# Shaping a nanobody against a LuxR-type helix-turn-helix protein

A phenylalanine on one of the target's helices is the landmark of this site, its aromatic ring set among aliphatic side chains with a run of acidic residues nearby. The target is a bacterial HTH luxR-type domain-containing protein, possibly just one domain of it, and the binder is a 124-residue nanobody.

Target sequence: MSIQTSQNFELGFAQTYPNFTKNLVDTCDELSFQEIKICMCIKLSYSNVQIEKQLNISASTLSNMRSSIRKKMGLSRSQNLTTTILKI

Starting nanobody: DVQLVESGGGLVQPGGSLRLSCAYSGSSSYIAKMDWYRQAPGKERELVAGISRSSRTGADSTNYADSVKGRFTISRDSAKNTVYLQMNSLKPEDTAVYYCNAIAFNSGLILNYWGQGTQVTVSS

In silico complex, binder last:
């Protein structure tokens, strides 16, 4: 049984960036679905507060998940996650 | 529109083995990755193993949590639309409900699916 996802966000995103999510998953196949959604929000230039609201998560949860994304993508301490996502 | 059905859980002694199956069916969605997660009582759901398929090349790639490397193996049988998790050298700490997860694309739309879960109990 599938778990319901928000259709409006995902549909609007796919219309704007039809290849981003496939490219992201091809680049980093360890990301969870929620981590992928965070990357989509970053691609749309959402602030941390906007991401928290979109995913209904706390600031500390978002901070932990951003750190997890950086580790999975192999980013060094000097590499900016947002800049990396925007290049995809 | 993708349906996932887990099976193969059960009660096993430490050191034993189980093979979990996740049968997938549904529409013409492209399944980009299938993962096994687990959740022990009072714990957060955690990734155990994953298998992904490149949209460009069709090549498969696997990944594992450090706690299961060398003991668990994920594999795919595309002819049977099934992903397997072979679990060897089981420990009491492996006791959990195991969930199959699929991330799929349908006409550019990303979709997330979960199975119902299968209980694995490792007890002395």
């Amino acid at each position: 049984m599938s778990i319901q996802t928000s259709q409006n966000f995902e549909l609007g995103f796919a219309q704007t960036y039809p290849n981003f999510t496939k490219n992201l998953v091809d680049t980093c196949d360890e990301l969870s679905f929620q981590e992928i959604k965070i990357c989509m929000c970053i691609k749309l230039s959402y602030s941390n507060v906007q991401i928290e609201k979109q995913l209904n998560i706390s600031a500390s949860t978002l901070s932990n998940m951003r750190s997890s994304i950086r580790k999975k993508m192999g980013l060094s301490r000097s590499q900016n996650l947002t800049t990396t996502i925007l290049k995809i | 529109d993708v349906q996932l059905v887990e099976s193969g859980g059960g009660l096993v002694q430490p050191g034993g083995s189980l093979r979990l199956s996740c049968a997938y069916s549904g529409s013409s969605s492209y399944i980009a990755k299938m993962d096994w997660y687990r959740q022990a009582p009072g714990k957060e759901r955690e990734l155990v193993a994953g298998i992904s398929r490149s949209s460009r090349t069709g090549a498969d790639s696997t990944n594992y949590a450090d706690s299961v490397k060398g003991r668990f193996t994920i594999s795919r049988d595309s002819a049977k639309n099934t992903v397997y998790l072979q679990m060897n050298s089981l420990k009491p700490e492996d006791t959990a409900v195991y969930y199959c997860n699929a991330i799929a694309f349908n006409s550019g739309l990303i979709l997330n699916y979960w199975g119902q879960g299968t209980q694995v109990t490792v007890s002395s």

All structures and effects on binding described here are computed predictions, not measurements. Residues are numbered sequentially along each chain, without an antibody numbering scheme.

At the start, the nanobody's CDR3 loop covers the target's Phe33 and reaches across to Glu10, Leu11, Thr21, Lys22 and Val25. CDR1, CDR2 and nearby framework residues meet the target's Asp26, Asp29 and Glu30. Each trial mutates the nanobody and is compared with the best design so far, called the template.

## The patch around the target's Phe33

Trial 1 mutates arginine 53 to histidine in CDR2 and isoleucine 110 to leucine in CDR3. Arg53 only grazes the target's Asp26, while Ile110 nestles against its Glu10, Thr21, Phe33, Ile36 and Met40. The variant ranks worse. His53 stays just as peripheral, but Leu110 loses the target's Glu10 and Met40. Moving the side chain's branch point may spoil the fit, although the histidine could also contribute.

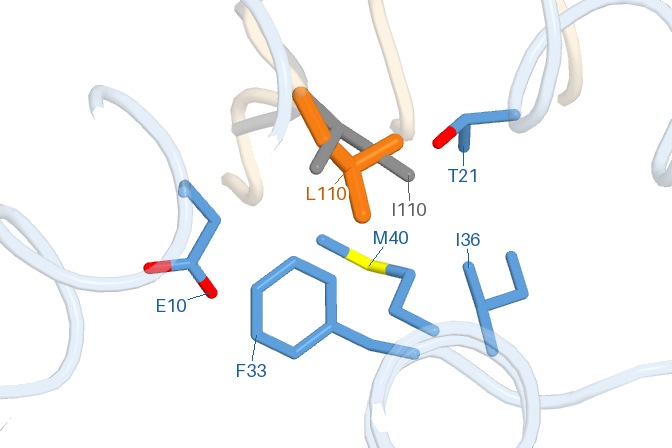
Isoleucine 110 to leucine beside the target's Glu10, Thr21, Phe33, Ile36 and Met40, with the old side chain gray, the new one orange and target residues blue. Each close-up shows one of several predicted models, with close polar atoms joined by dashes; the text goes by what most predictions agree on, which may be fewer bonds.

Trial 2 combines serine 52 to threonine in CDR2 with isoleucine 103 to valine in CDR3. Ser52 hydrogen-bonds to the target's Asp29, and Ile103 rests on its Phe33. The modelled interaction gets weaker. Both replacements touch the same partners, but Thr52 makes no hydrogen bond. That loss is a plausible cause, as is the smaller greasy surface of valine.

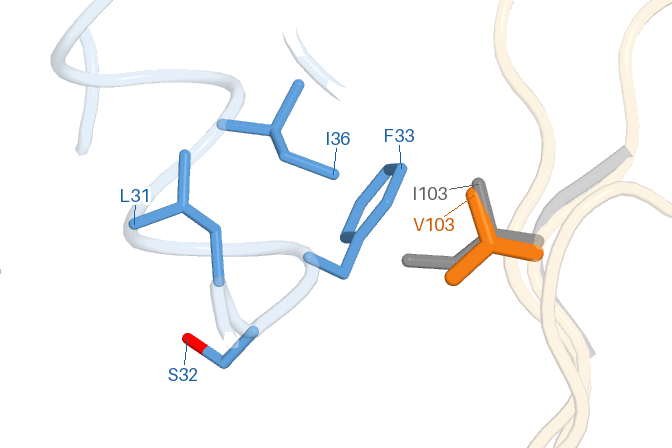
Isoleucine 103 to valine, with the target's Leu31, Ser32, Phe33 and Ile36.

Trial 3 changes leucine 111 to isoleucine, at a CDR3 position that only brushes the target's Gln7. This is predicted to destabilize the complex. Ile111 brushes the target's Phe33 instead, which explains little. Isoleucine branches at its beta carbon, right beside the backbone, and may constrain the loop unfavorably.

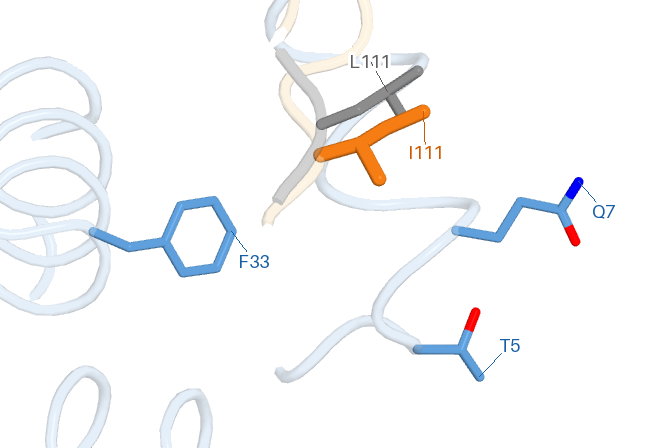
Leucine 111 to isoleucine, with the target's Thr5, Gln7 and Phe33.

## Where CDR3 meets the target's Leu11 and Thr21

Trial 4 mutates alanine 32 to serine in CDR1 and leucine 109 to valine in CDR3. Ala32 lies at the fringe of the target's Val25, and Leu109 sits against its Glu10 and Leu11. The design ranks better and becomes the template, carrying both mutations forward. Each position keeps its partners, and the nanobody's Lys33 gains contact with the target's Glu30. Valine may fit more neatly, but the two mutations cannot be credited separately.

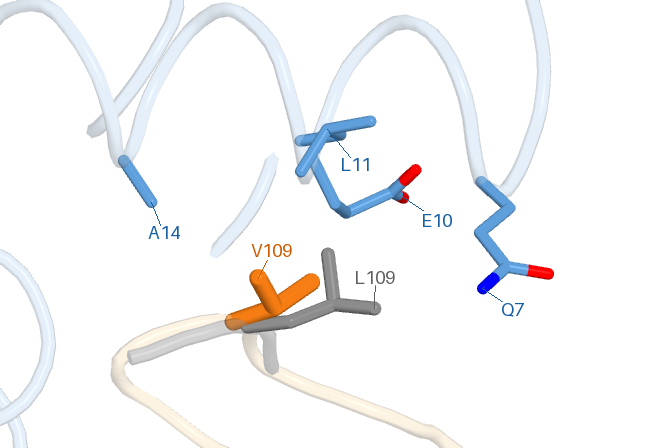
Leucine 109 to valine, with the target's Gln7, Glu10, Leu11 and Ala14.

Trial 5 brings two CDR3 mutations, phenylalanine 105 to leucine and valine 109 to lysine. Phe105 lies against the target's Thr21 and Lys22, and Val109 against its Glu10 and Leu11. The pair ranks far worse, and no reliable binding arrangement emerges. Losing a broad aromatic ring could be responsible, as could placing a long, charged side chain against the target's Leu11, even with a glutamate nearby.

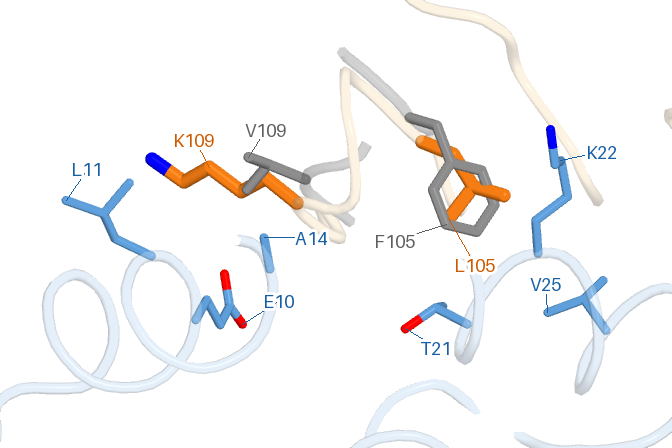
Phenylalanine 105 to leucine and valine 109 to lysine, with the target's Glu10, Leu11, Ala14, Thr21, Lys22 and Val25.

In trial 6 the mutation is glycine 108 to proline, at a CDR3 position in faint contact with the target's Ala14. The result is a weaker modelled interaction. Pro108 does press against the target's Ala14 and Pro18, but contacts shift elsewhere: the nanobody's Ile110 leaves Met40, Lys33 trades Asp29 for Leu31, and Asn63 leaves Glu30. The rigid ring probably reshapes the loop, at a cost beyond its local gain.

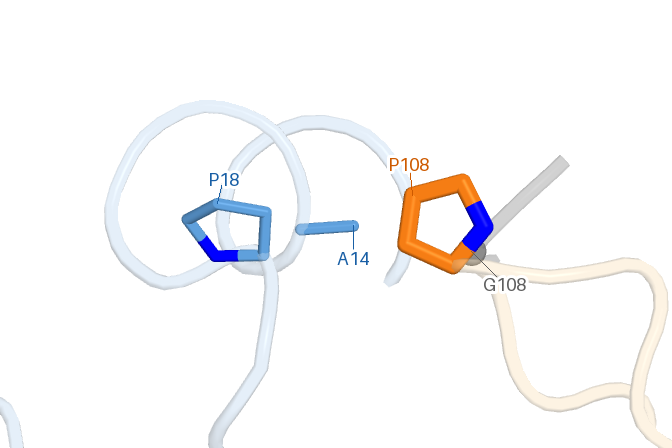
Glycine 108 to proline, with the target's Ala14 and Pro18.

## The target's acidic edge and the flanks of CDR3

Trial 7 changes serine 52 to arginine, replacing a hydrogen-bond donor to the target's Asp29. The variant ranks about the same, so the template stays. Arg52 forms a salt bridge with Asp29, hydrogen-bonds to its backbone and touches the target's Glu30. New contacts also appear along the target's N-terminus, but the nanobody's Lys33 and Asn63 lose their packing against Asp29 and Glu30, respectively. Gains and losses seem to cancel.

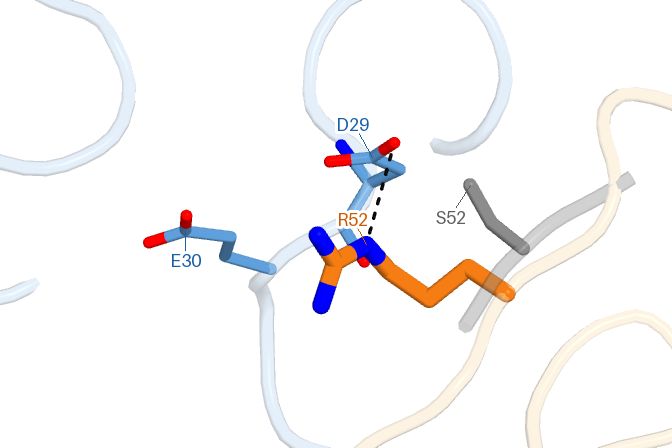
Serine 52 to arginine, with the target's Asp29 and Glu30.

Trial 8 pairs serine 52 to isoleucine with phenylalanine 105 to leucine. The original residues meet the target at Asp29 and at Thr21 and Lys22, respectively. A large destabilization is predicted, with no dependable placement of the nanobody. Isoleucine cannot hydrogen-bond to the carboxylate through its side chain. Leu105 also appeared in trial 5, which casts suspicion on it, though here too it has a companion mutation.

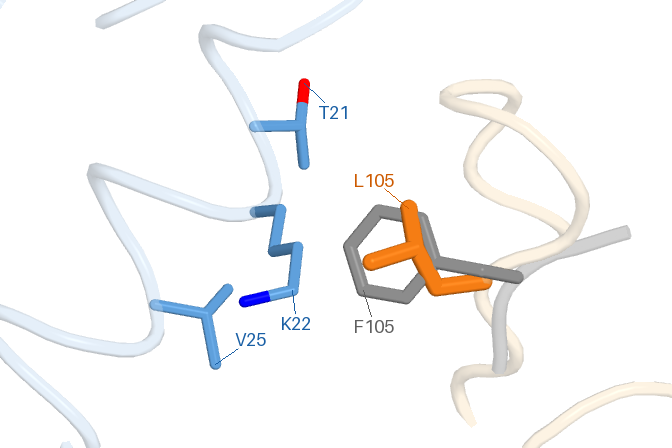
Phenylalanine 105 to leucine, with the target's Thr21, Lys22 and Val25.

Trial 9 mutates valine 109 to leucine and leucine 111 to valine. Val109 contacts the target's Glu10 and Leu11, while Leu111 now has no consistent partner. The modelled interaction gets much weaker. Leu109 keeps the same partners, Val111 reaches the target's Gln4, and the nanobody's Ile103 gains Ile36, so the contacts do not explain the drop. It may reflect undoing part of trial 4 while again placing a beta-branched residue at 111.

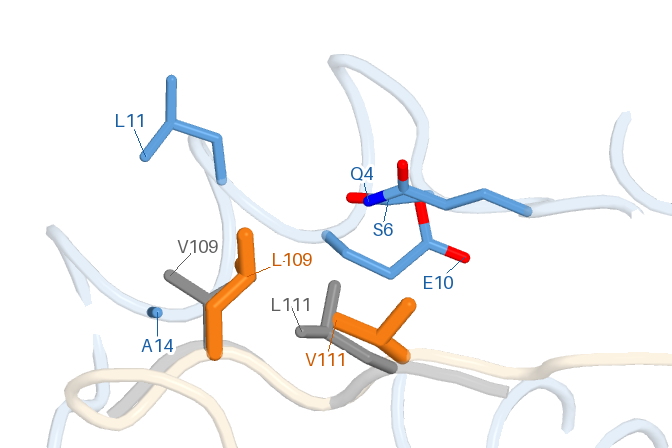
Valine 109 to leucine and leucine 111 to valine, with the target's Gln4, Ser6, Glu10, Leu11 and Ala14.

Trial 10 joins serine 55 to asparagine in CDR2 with isoleucine 110 to lysine. Ser55 touches the target's Lys22 and hydrogen-bonds to its Asp26, and Ile110 fills the patch around Phe33. This design ranks far worse, and its position on the target is uncertain. Burying a charge among the target's Phe33, Ile36 and Met40 is likely to be costly, though the larger asparagine could also disturb the bond to Asp26.

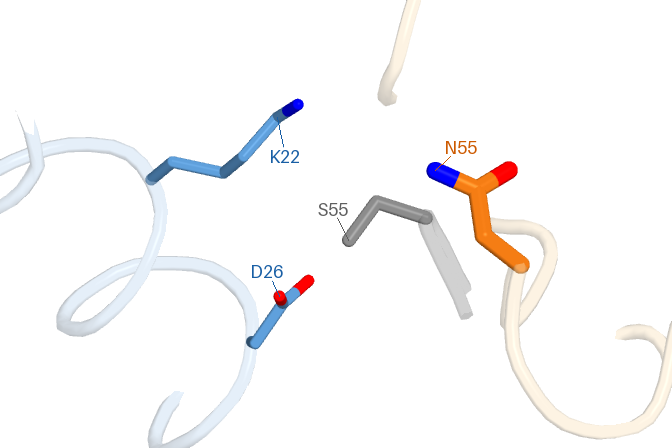
Serine 55 to asparagine, with the variant laid onto the earlier design's pose beside the target's Lys22 and Asp26.

Trial 11 makes a single mutation, valine 109 to alanine, opposite the target's Glu10 and Leu11. It ranks worse than the template. Ala109 still touches Leu11 but no longer reaches Glu10. Together with the leucine and lysine variants, this suggests that the position suits a nonpolar side chain of intermediate size.

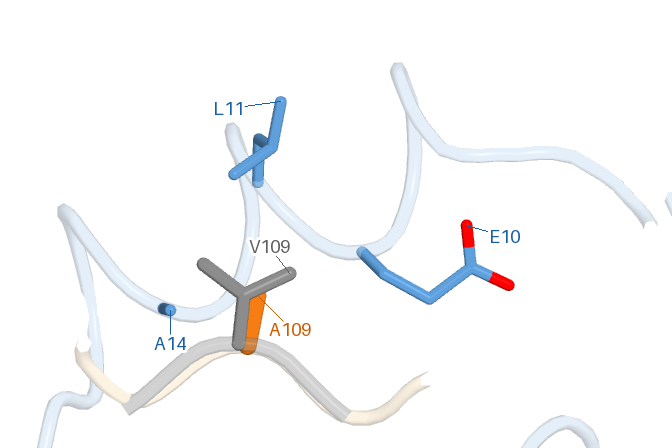
Valine 109 to alanine, with the target's Glu10, Leu11 and Ala14.

Trial 12 changes serine 52 to glycine, removing the hydroxyl that bonds to the target's Asp29. The complex is predicted to be less stable. Gly52 hardly meets Asp29, and new nanobody contacts with the target's Gln4, Thr5 and Ile36 do not compensate. With no second mutation involved, this supports the value of a hydrogen-bond donor here.

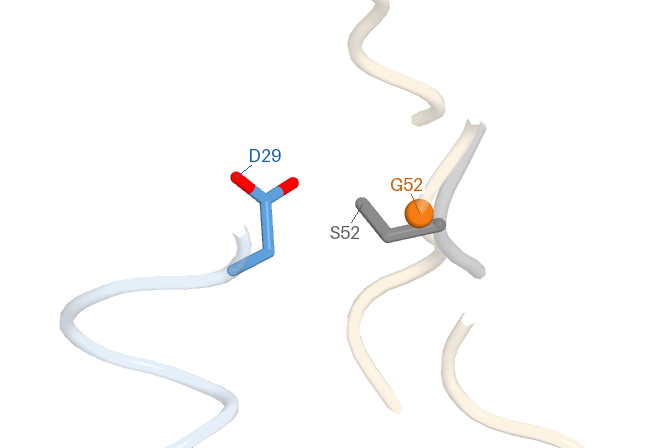
Serine 52 to glycine, with the target's Asp29.

Trial 13 combines serine 32 to phenylalanine with asparagine 112 to glutamine in CDR3. The nanobody's Ser32 skims the target's Val25, and Asn112 leans on its Phe33. The modelled interaction weakens. The new ring settles against the target's Val25 and Ile36, and Gln112 keeps Phe33 while adding hydrogen bonds to Thr5. As in trial 6, however, the nanobody's Lys33 and Asn63 lose their packing against Asp29 and Glu30. The added bulk may shift the binder along the acidic edge.

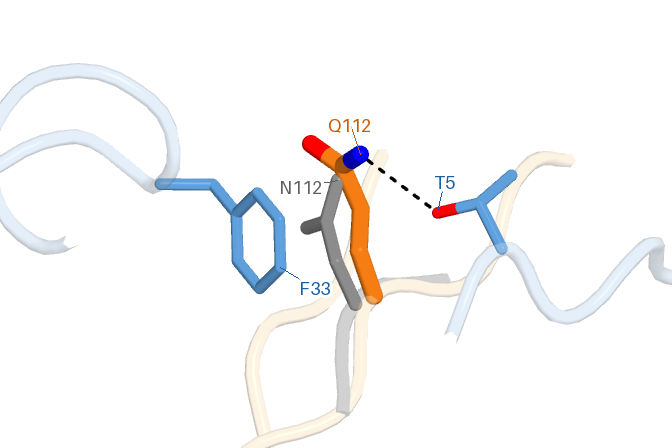
Asparagine 112 to glutamine, with the target's Thr5 and Phe33.

Trial 14 mutates serine 52 to aspartate, again replacing the hydroxyl directed at the target's Asp29. This is predicted to destabilize the complex severely, and no trustworthy docked structure results. The likely reason is repulsion, since a carboxylate would face the target's Asp29 and Glu30 with no hydrogen to donate.

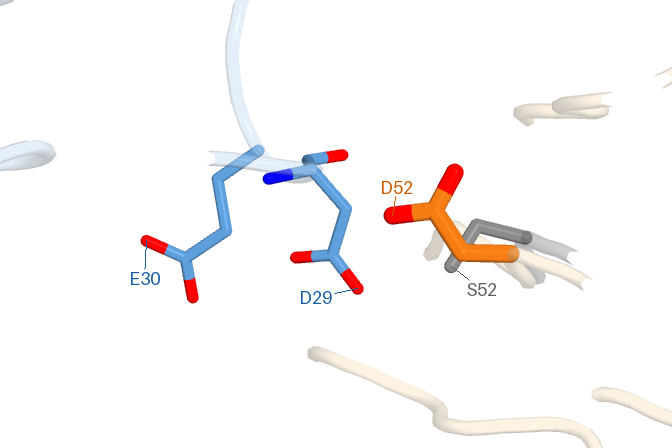
Serine 52 to aspartate, with the variant laid onto the earlier design's pose beside the target's Asp29 and Glu30.

## CDR3 between the target's Pro18 and Phe33

Trial 15 mutates isoleucine 110 to valine and leucine 111 to glycine. Ile110 contacts the target's Glu10, Thr21, Phe33, Ile36 and Met40, whereas Leu111 has no lasting contact. The modelled interaction gets stronger, and both mutations enter the template. Val110 keeps those partners except Ile36, which the nanobody's Ile103 picks up, and Gly111 lightly touches Phe33. Valine preserves isoleucine's beta branch and glycine may let the loop relax, but their contributions remain unseparated.

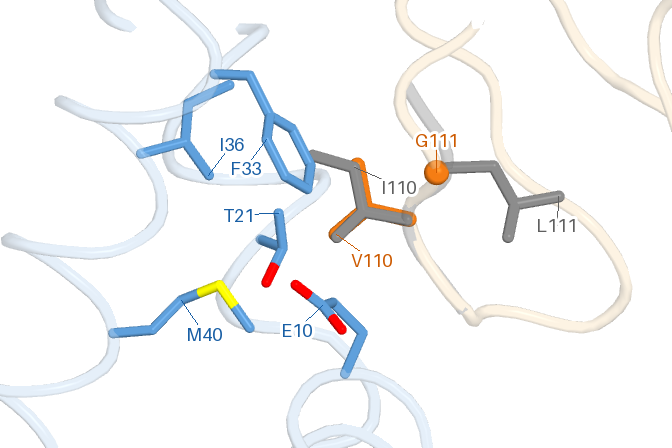
Isoleucine 110 to valine and leucine 111 to glycine, with the target's Glu10, Thr21, Phe33, Ile36 and Met40.

Trial 16 changes glycine 108 to serine, where the loop passes lightly over the target's Ala14. The mutation is predicted to stabilize the complex and joins the template. Ser108 rests against the target's Pro18 and hydrogen-bonds to its backbone, while the neighboring Ser107 gains a backbone hydrogen bond to the target's Lys22. Serine seems to anchor the loop without the constraint that proline imposed.

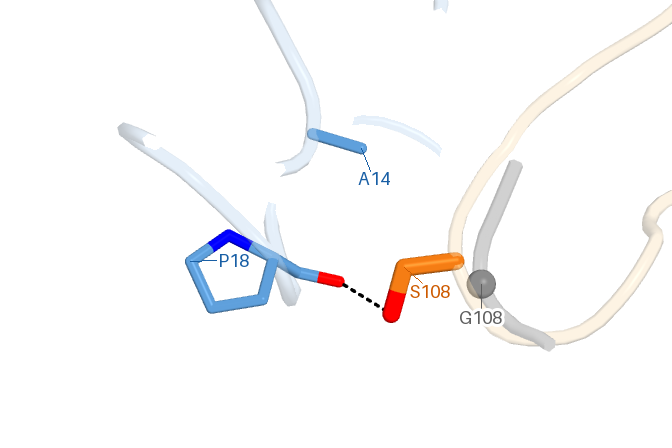
Glycine 108 to serine, with the target's Ala14 and Pro18.

Trial 17 pairs isoleucine 103 to valine with serine 108 to glycine. Ile103 now spans the target's Phe33 and Ile36, and Ser108 bonds to its Pro18. The variant ranks worse, leaving the template unchanged. Val103 loses Ile36, Gly108 loses Pro18, and CDR2 gives up some of its contact with the target's Asp26. Reversing trial 16 could suffice to explain this, so any cost of the valine remains uncertain.

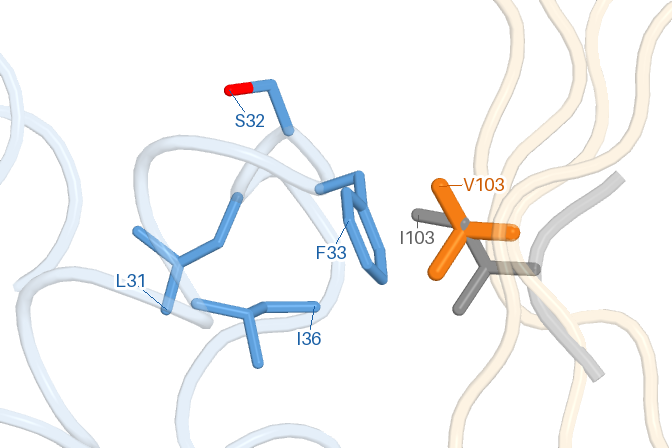
Isoleucine 103 to valine, with the target's Leu31, Ser32, Phe33 and Ile36.

## What this target wants from a binder

The best design is the template from trial 16, which ranks far better than the start and has a confidently predicted interface. It carries alanine 32 to serine, glycine 108 to serine, leucine 109 to valine, isoleucine 110 to valine and leucine 111 to glycine.

Final nanobody: DVQLVESGGGLVQPGGSLRLSCAYSGSSSYISKMDWYRQAPGKERELVAGISRSSRTGADSTNYADSVKGRFTISRDSAKNTVYLQMNSLKPEDTAVYYCNAIAFNSSVVGNYWGQGTQVTVSS

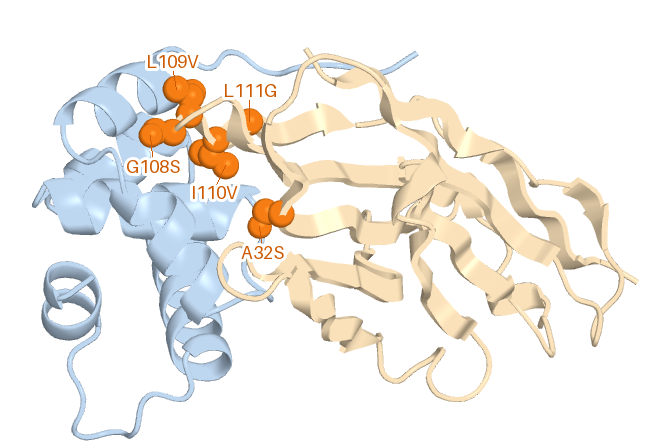
The whole final complex, with the target pale blue, the binder pale orange and the side chains that differ from the start as orange spheres.

The predictions favor a closely fitted, largely nonpolar CDR3. The nanobody's Ile103 and a beta-branched residue at 110 cover the patch around the target's Phe33, Val109 meets Glu10 and Leu11, and Phe105 lies across Thr21, Lys22 and Val25. A small hydrogen-bonding residue at 108 engages the target's Pro18, and glycine is favored at 111, at least alongside Val110.

Along the acidic edge, the predictions favor hydrogen-bond donors and basic side chains. The nanobody's Ser52 and Ser61 bond to Asp29, Ser55 and Arg56 engage Asp26, and Lys33 lies against Asp29 and Glu30. Arginine serves about as well as serine at 52.

On the nanobody, single mutations argue against aspartate or glycine at 52, proline at 108, alanine at 109 and isoleucine at 111. Paired mutations warn, less decisively, against lysine at 109 or 110, leucine at 105 and bulk at 32. Across the site, the predictions favor new contacts that leave the existing ones in place.